The site on this universal stress protein from Sutterellaceae poses a mixed chemical problem. A strand edge offers backbone hydrogen bonds, nonpolar side chains cover that strand and the neighboring helices, and charged loop residues line the rim. A binder has to displace water from this surface without leaving polar groups unpaired.

The target sequence: MKVLICTDGSTLSEKAVEAAIGVAKPLNAELVGITVIAEASLKGAPETVKRLKQIEEMTKEAGLDCTIKAVVAPAPWIGITETAKEEEVDFVVMASRGMGSIGSLLLGSETQKTLSSIDRPVLVVR

The starting design, a 66-residue minibinder: NNEIIYVDVSGISKQGEEVAISFAFPARLLKKVIKFLEKIVEKMKDTDDKLLLSMLKQILKKTKAL

Backbone model:
């Protein structure tokens, strides 16, 4: 079983990583942790490295196998959807909204676009 | 139309903190989601994370009622 988790560095996306670990441990699932970036030149950027390292450290502490990737795409929903297909993940865990999102109870636009484009279950952490 | 189904649950942690999760999915995936949740709940029956298990059980119950 394989689970995709996406982070944008927000506190809410960190809670999504925690939830993904909580489900993955009893399933003995493999994790794929990603952050989506606009251009390849950002792969070495401090924020990109920090986001991916956080996922890697959290999953290592939990004793889970995790592959980390910086995914280059025009928008987060595109990167998430394409990676889920390429990695053949069984489900996706993501935050209900990203950094700078408006609306307290609504899904962010990237999350809505992911849900309308993906053919896999999604657990959304609020 | 690609309707999105939302199932919201909340609980209280051992430390007294409110914890909330949503399970959101396109309506076209309803059957896949039910089977998936059933598998997760069965695999998690012996988990130490009783709050997460309880919340996933509530999501499954609500989803099956749709």
């Amino acid at each position: 079983m394989k689970v995709l988790i996406c982070t944008d560095g927000s506190t809410l996306s960190e809670k999504a990583v925690e939830a993904a670990i909580g489900v993955a441990k009893p399933l003995n699932a493999e994790l794929v942790g990603i952050t989506v970036i606009a251009e390849a030149s950002l792969k070495g950027a401090p924020e990109t490295v920090k986001r991916l390292k956080q996922i890697e450290e959290m999953t290592k502490e939990a004793g889970l196998d995790c592959t980390i990737k910086a995914v280059v795409a025009p928008a987060p929903w595109i990167g998430i959807t394409e990676t889920a297909k390429e990695e053949e993940v069984d489900f996706v865990v993501m935050a209900s909204r990203g950094m700078g999102s408006i609306g307290s109870l609504l899904l962010g636009s990237e999350t809505q676009k992911t849900l309308s484009s993906i053919d896999r279950p999604v657990l959304v952490v609020r | 139309n690609n309707e999105i189904i939302y199932v919201d649950v909340s609980g209280i942690s051992k430390q007294g903190e409110e914890v909330a999760i949503s399970f959101a999915f396109p309506a076209r995936l309803l059957k896949k989601v039910i089977k998936f949740l059933e598998k997760i709940v069965e695999k998690m029956k012996d988990t130490d994370d009783k709050l997460l298990l309880s919340m996933l059980k509530q999501i499954l119950k609500k989803t099956k009622a749709l």

The binder faces the site with two strands and two helices. Each candidate is made from, and compared with, the best design so far, called the incumbent. All structures and outcomes come from prediction, and none has been confirmed by experiment.

## Candidate 1

Two edits fall in the binder's second strand: phenylalanine 23 to arginine and alanine 24 to aspartate. Phe23 lies against target Pro121, Val122 and Leu123, and Ala24 against target Leu115. The result is a large predicted loss, with no reliable binding pose. Burying charge on this nonpolar surface is probably costly, though the two effects cannot be separated.

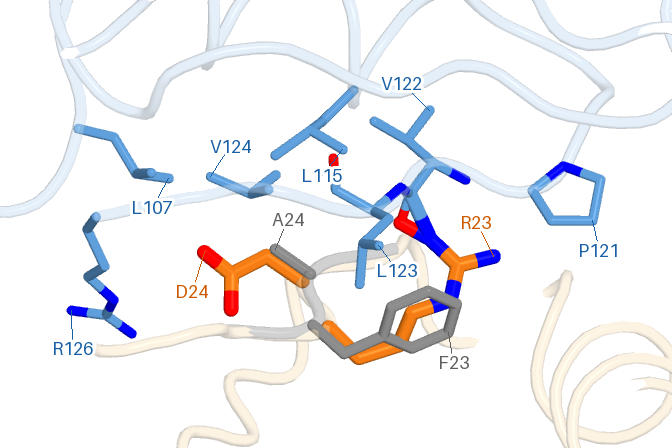
Phenylalanine 23 to arginine and alanine 24 to aspartate near target Leu115 and Pro121 to Val124, with old side chains gray, new ones orange and target residues blue. Dashes in these pictures mark polar contacts in a single prediction; the text follows the consensus of the predictions, so the two can differ.

## Candidate 2

In the second helix, leucine 52, which rests on target Gly22, changes to serine. Predicted binding is about the same. Serine only grazes Gly22, and the first helix gives up some contacts with target Met1 and Val23, so this packing appears dispensable. The starting design remains the incumbent.

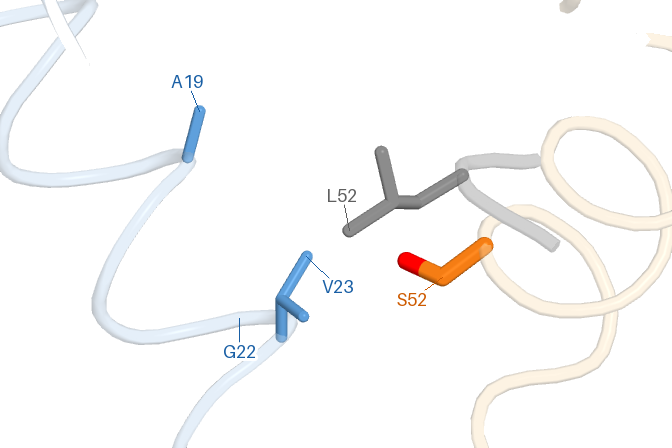
Leucine 52 to serine beside target Ala19, Gly22 and Val23.

## Candidate 3

Isoleucine 4 to serine and alanine 24 to leucine alter two residues that touch target Leu115. By the score, the candidate is level with the incumbent. Ser4 nearly lets go of Leu115, while Leu24 meets target Leu115 and Val124 and forms a backbone hydrogen bond with Val122. One edit may offset the other.

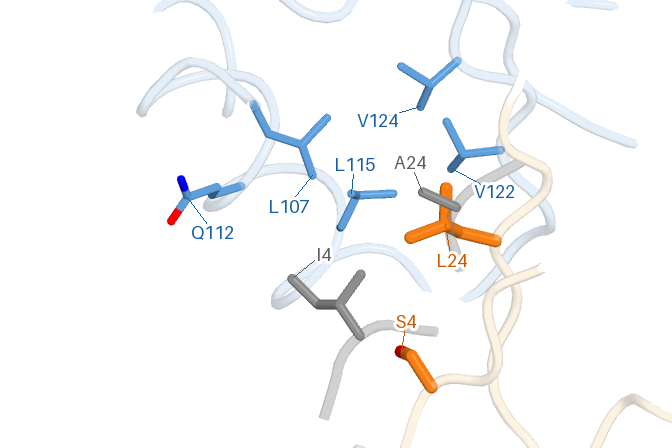
Isoleucine 4 to serine and alanine 24 to leucine around target Leu115, Val122 and Val124.

## Candidate 4

Isoleucine 40, on the first helix and in contact with target Val23, changes to arginine. This is predicted to impair binding, and the binder cannot be placed with confidence. A long, charged side chain probably suits this nonpolar patch poorly.

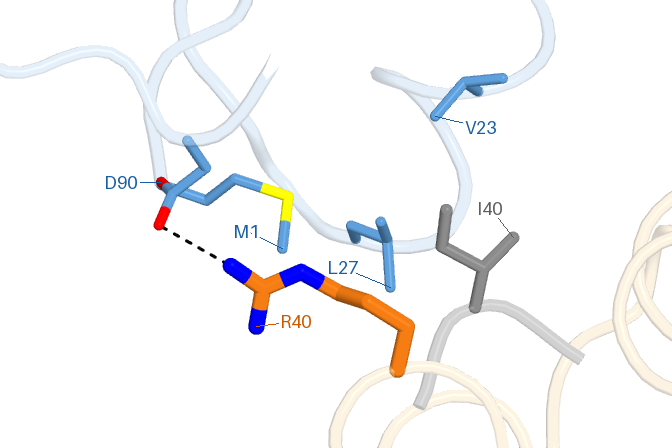
Isoleucine 40 to arginine near target Val23 and Leu27.

## Candidate 5

Arginine 28 to leucine comes with methionine 44 to threonine. Arg28 hydrogen-bonds to the backbone of target Ile118, and Met44 touches target Val23 and Pro26. Expected affinity hardly moves. Leu28 finds no steady partner, Thr44 meets target Pro26 and Leu27, and binder Ile40 leaves target Val23. Neither original side chain seems essential.

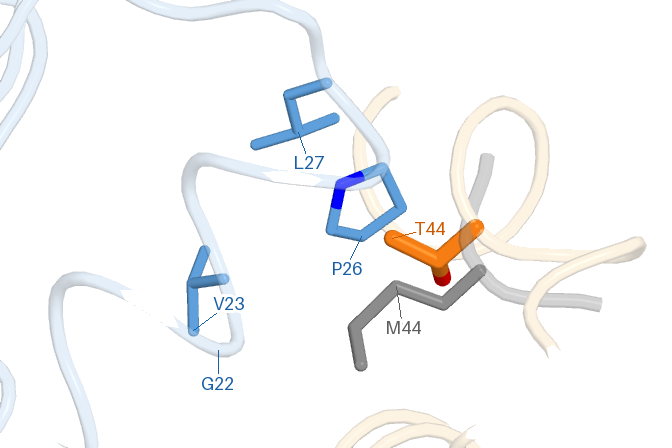
Methionine 44 to threonine beside target Val23, Pro26 and Leu27.

## Candidate 6

Phenylalanine 25, which only brushes target Leu115, changes to arginine. The edit is computed to be unfavorable and leaves the pose uncertain. So light a contact does not explain the loss; the ring may help support the binder's own fold.

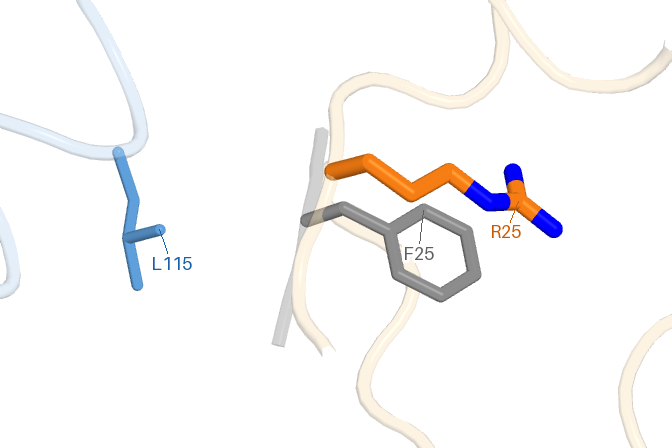
Phenylalanine 25 to arginine near target Leu115.

## Candidate 7

Phenylalanine 36 to valine shrinks a first-helix residue that touches target Met1, Phe91 and Pro121. The computed effect is neutral. Val36 keeps only Phe91, and binder Lys32 comes near the similarly charged target Arg120. A smaller nonpolar side chain apparently suffices.

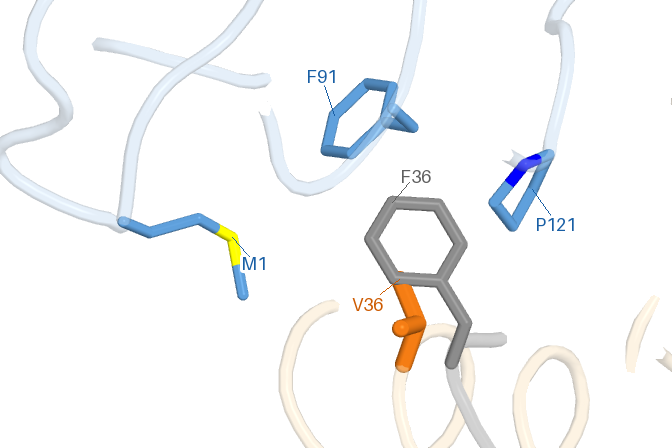
Phenylalanine 36 to valine among target Met1, Phe91 and Pro121.

## Candidate 8

The edits are phenylalanine 23 to glutamine and leucine 52 to glutamate. Phe23 covers target Pro121 to Leu123, and Leu52 meets target Gly22. The pair is expected to reduce affinity, and no dependable pose emerges. Since serine is tolerated at binder position 52, the lost ring is a likely cause, although glutamate's charge may contribute.

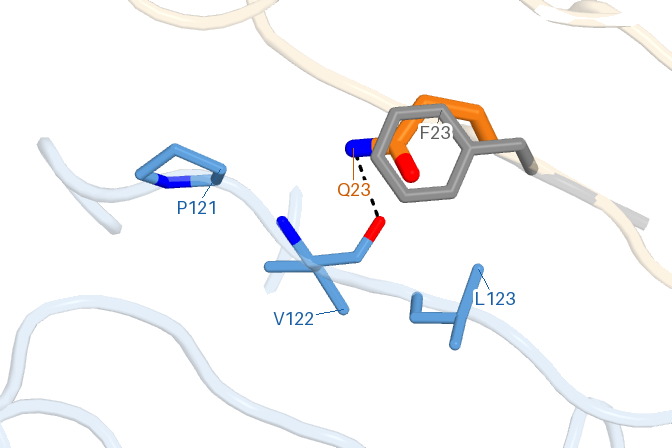
Phenylalanine 23 to glutamine over target Pro121, Val122 and Leu123.

## Candidate 9

Alanine 24, next to target Leu115, changes to valine. The candidate is far superior by the score and becomes the incumbent. Val24 keeps that contact and adds a backbone hydrogen bond with target Val122. Leucine makes this bond too, so valine's advantage may lie in its beta-branched shape, which favors an extended strand.

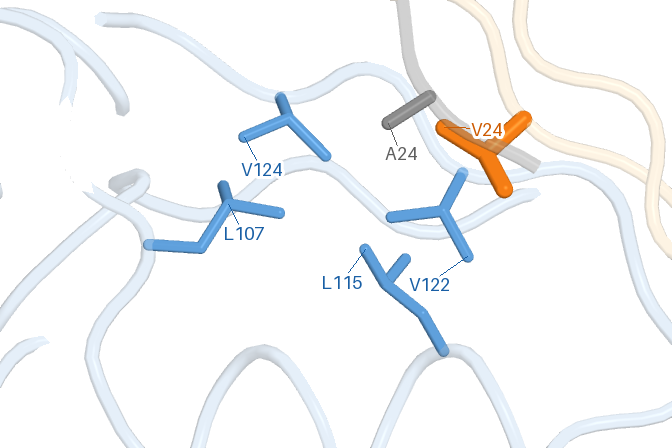
Alanine 24 to valine beside target Leu115, Val122 and Val124.

## Candidate 10

Valine 24 to glycine removes the side chain facing target Leu115. A predicted loss follows. The backbone bond to target Val122 survives and binder Tyr6 picks up target Leu107, but position 24 no longer reaches Leu115. Missing packing and a more flexible strand are plausible causes.

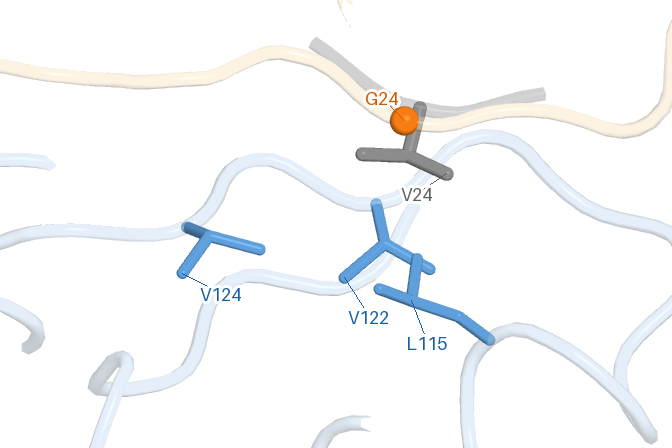
Valine 24 to glycine near target Leu115, Val122 and Val124.

## Candidate 11

Phenylalanine 23 to valine and valine 24 to tyrosine replace the residues covering target Pro121 to Leu123 and Leu115, respectively. Together they are computed to be unfavorable. Tyr24 keeps the backbone bond and touches target Leu115 and Val124, but Val23 scarcely reaches target Val122. Binder Tyr6 and Ile21 also lose contacts. An aromatic ring at 24 apparently cannot stand in for one at 23.

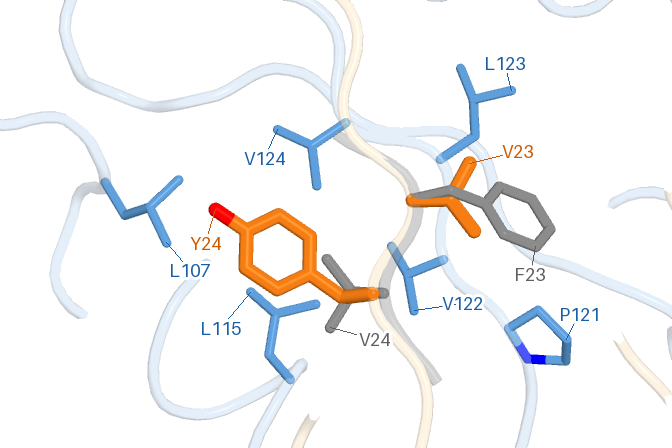
Phenylalanine 23 to valine and valine 24 to tyrosine against target Leu115 and Pro121 to Val124.

## Candidate 12

Phenylalanine 23 to proline and valine 24 to glycine act on the same contacts, with the target strand and Leu115. They are predicted to impair binding severely, and no trustworthy pose results. Both packing side chains are gone, and proline beside glycine probably disrupts the binder's strand.

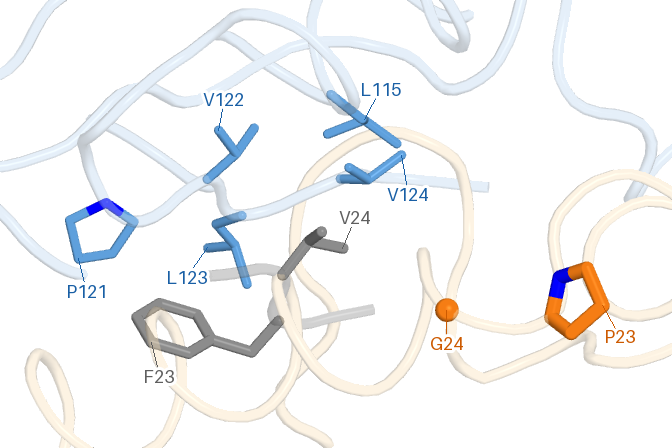
Phenylalanine 23 to proline and valine 24 to glycine, laid onto the earlier design's pose by target Leu115 and Pro121 to Val124.

## Candidate 13

Isoleucine 40, now against target Val23 and Leu27, changes to tryptophan. The candidate is far inferior by the score. Trp40 adds target Phe91, and binder Leu29 meets target Arg120. However, binder Ala20 loses its backbone bond to target Arg126, while Ile21 and Phe23 lose target Val125 and Val122, respectively. The bulky ring may lever the paired strands apart.

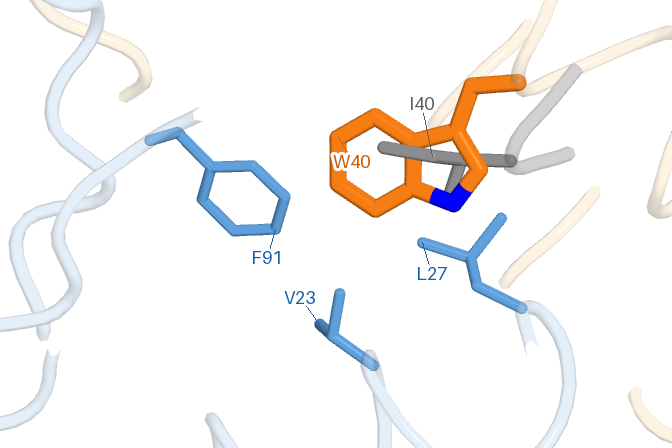
Isoleucine 40 to tryptophan among target Val23, Leu27 and Phe91.

## Candidate 14

Isoleucine 21 to phenylalanine accompanies lysine 43 to arginine. Ile21 sits on target Leu123 and Val125, and Lys43 on target Pro26 and Leu27. The pair is expected to enhance affinity, and both edits are carried forward. Phe21 keeps the same partners, Arg43 retains only Leu27, and binder Met44 leaves target Val23. The ring may fill its space better, but neither edit is tested alone.

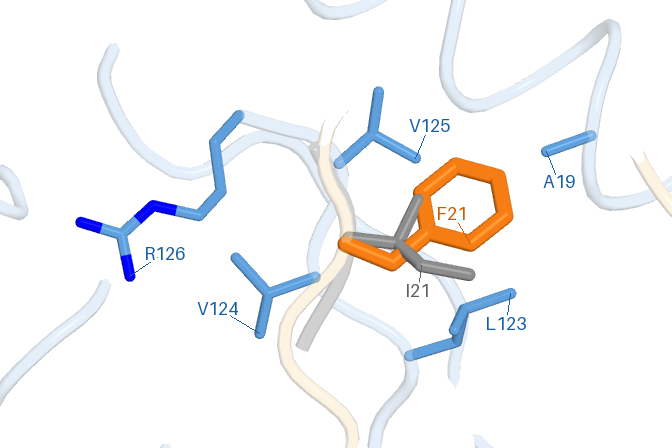
Isoleucine 21 to phenylalanine near target Ala19, Leu123 and Val125.

## Candidate 15

Arginine 43 to methionine and leucine 52 to glutamine change residues touching target Leu27 and Gly22, respectively. The predicted loss is large. Met43 keeps Leu27, while Gln52 touches target Gly22 and Val23 and hydrogen-bonds to the backbone of Ala19. Binder Val33 and Ile40 lose target Pro121 and Val23, suggesting that the helices shift at a cost the new bond does not repay.

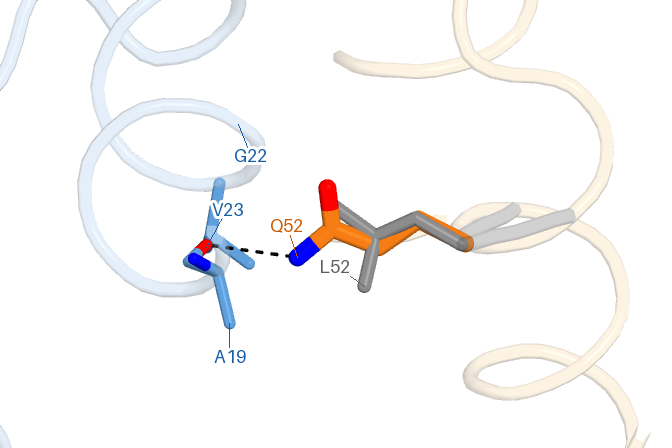
Leucine 52 to glutamine beside target Ala19, Gly22 and Val23.

## Candidate 16

Serine 22 to threonine is paired with valine 24 to glycine. Ser22 hydrogen-bonds to target Arg126 and the Val124 backbone, and Val24 touches target Leu115. Predicted binding is essentially unchanged, and the incumbent stays. Both positions keep their hydrogen bonds, Gly24 loses Leu115, and binder Phe23 gains target Phe91. Since glycine alone is unfavorable in an earlier incumbent, strand-favoring threonine may be compensating.

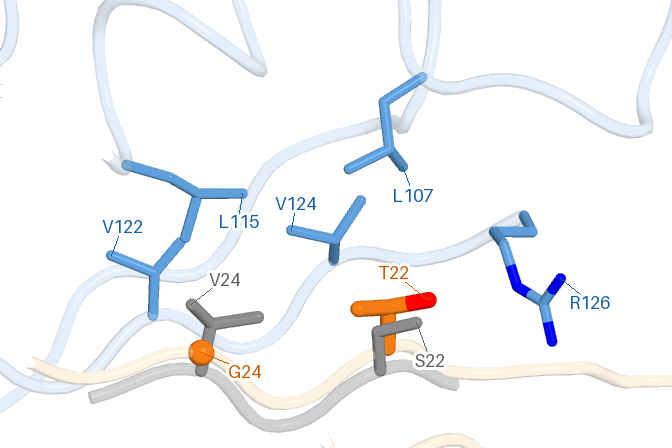
Serine 22 to threonine and valine 24 to glycine along target Leu115, Val122, Val124 and Arg126.

## Candidate 17

Proline 26, which touches target Asp119, changes to valine, and isoleucine 40, against target Val23 and Leu27, to tryptophan. The combination is computed to be unfavorable. Val26 only skims target Ile118, Trp40 again adds target Phe91, and binder Ile4 meets target Ser116. Tryptophan is the likelier cause, given its effect alone.

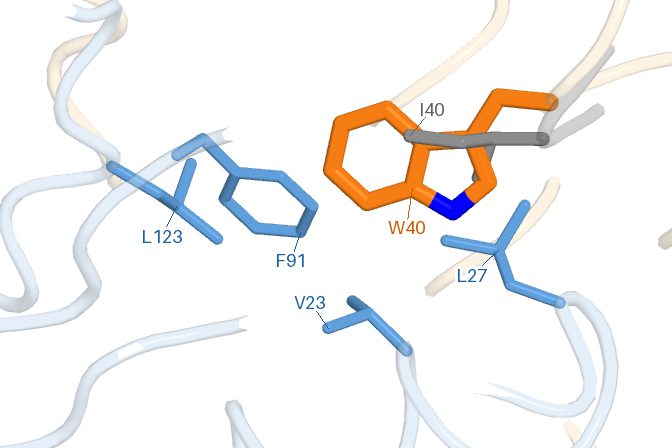
Isoleucine 40 to tryptophan near target Val23, Leu27, Phe91 and Leu123.

## Candidate 18

Proline 26 to lysine comes with phenylalanine 36 to leucine. Pro26 rests on target Asp119, and Phe36 on target Met1 and Phe91. The candidate is predicted to improve binding and becomes the incumbent. Lys26 forms a salt bridge with Asp119 and a hydrogen bond to the backbone of target Ser116, while Leu36 keeps both partners. Binder Arg28 also pairs with Asp119, Ile4 and Leu29 gain contacts nearby, and Tyr6 leaves target Leu115. Charge pairing plausibly helps, though the edits are not separated.

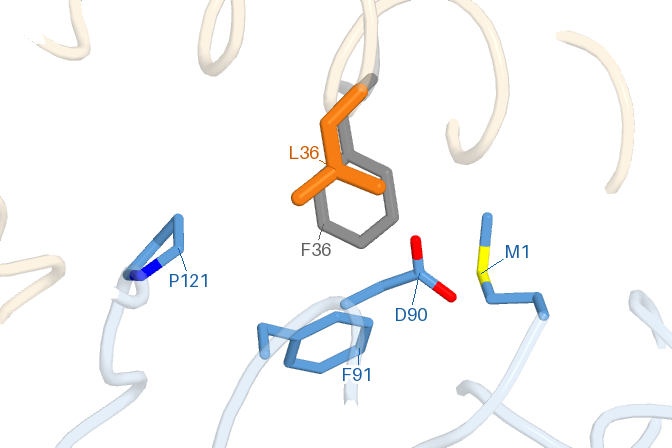
Phenylalanine 36 to leucine among target Met1, Phe91 and Pro121.

## What the target wants

Candidate 18 is the best design overall, far superior to the start by the score and with a confidently predicted interface. It differs from the start in carrying Phe21, Val24, Lys26, Leu36 and Arg43.

Its sequence: NNEIIYVDVSGISKQGEEVAFSFVFKARLLKKVIKLLEKIVERMKDTDDKLLLSMLKQILKKTKAL

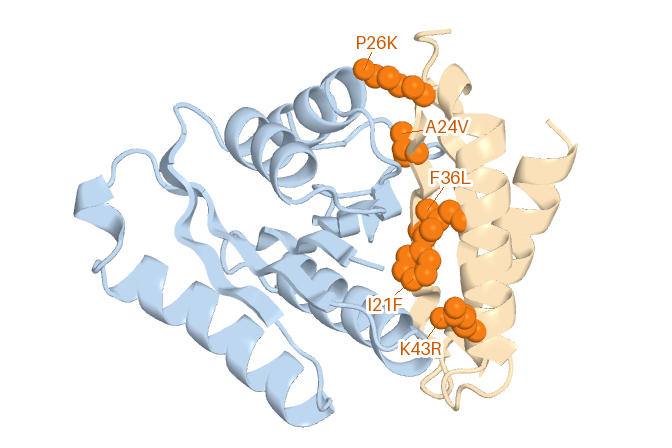
The final complex, with the target pale blue, the binder pale orange and side chains that differ from the start as orange spheres.

The predictions favor a binder strand whose positions 20, 22 and 24 pair with the backbone of target Arg126, Val124 and Val122. Along it, they favor phenylalanine at 23 over target Pro121 to Leu123, and valine at 24 against target Leu115. Phenylalanine at 21 and a positive charge at 26, facing target Asp119, also appear in predicted gains, though each only alongside another edit.

On the binder's first helix, the predictions favor a medium-sized nonpolar residue at 40, such as isoleucine, and accept several nonpolar sizes at 36. Positions 28 and 44 look tolerant. Position 52 accepts serine, while glutamine and glutamate there occur only in losing pairs. The changes to avoid are charge across binder positions 23 to 25, loss of the ring at 23, strand-breaking combinations, and arginine or tryptophan at 40. Extra contacts appear to be worth little when they come at the expense of the strand pairing.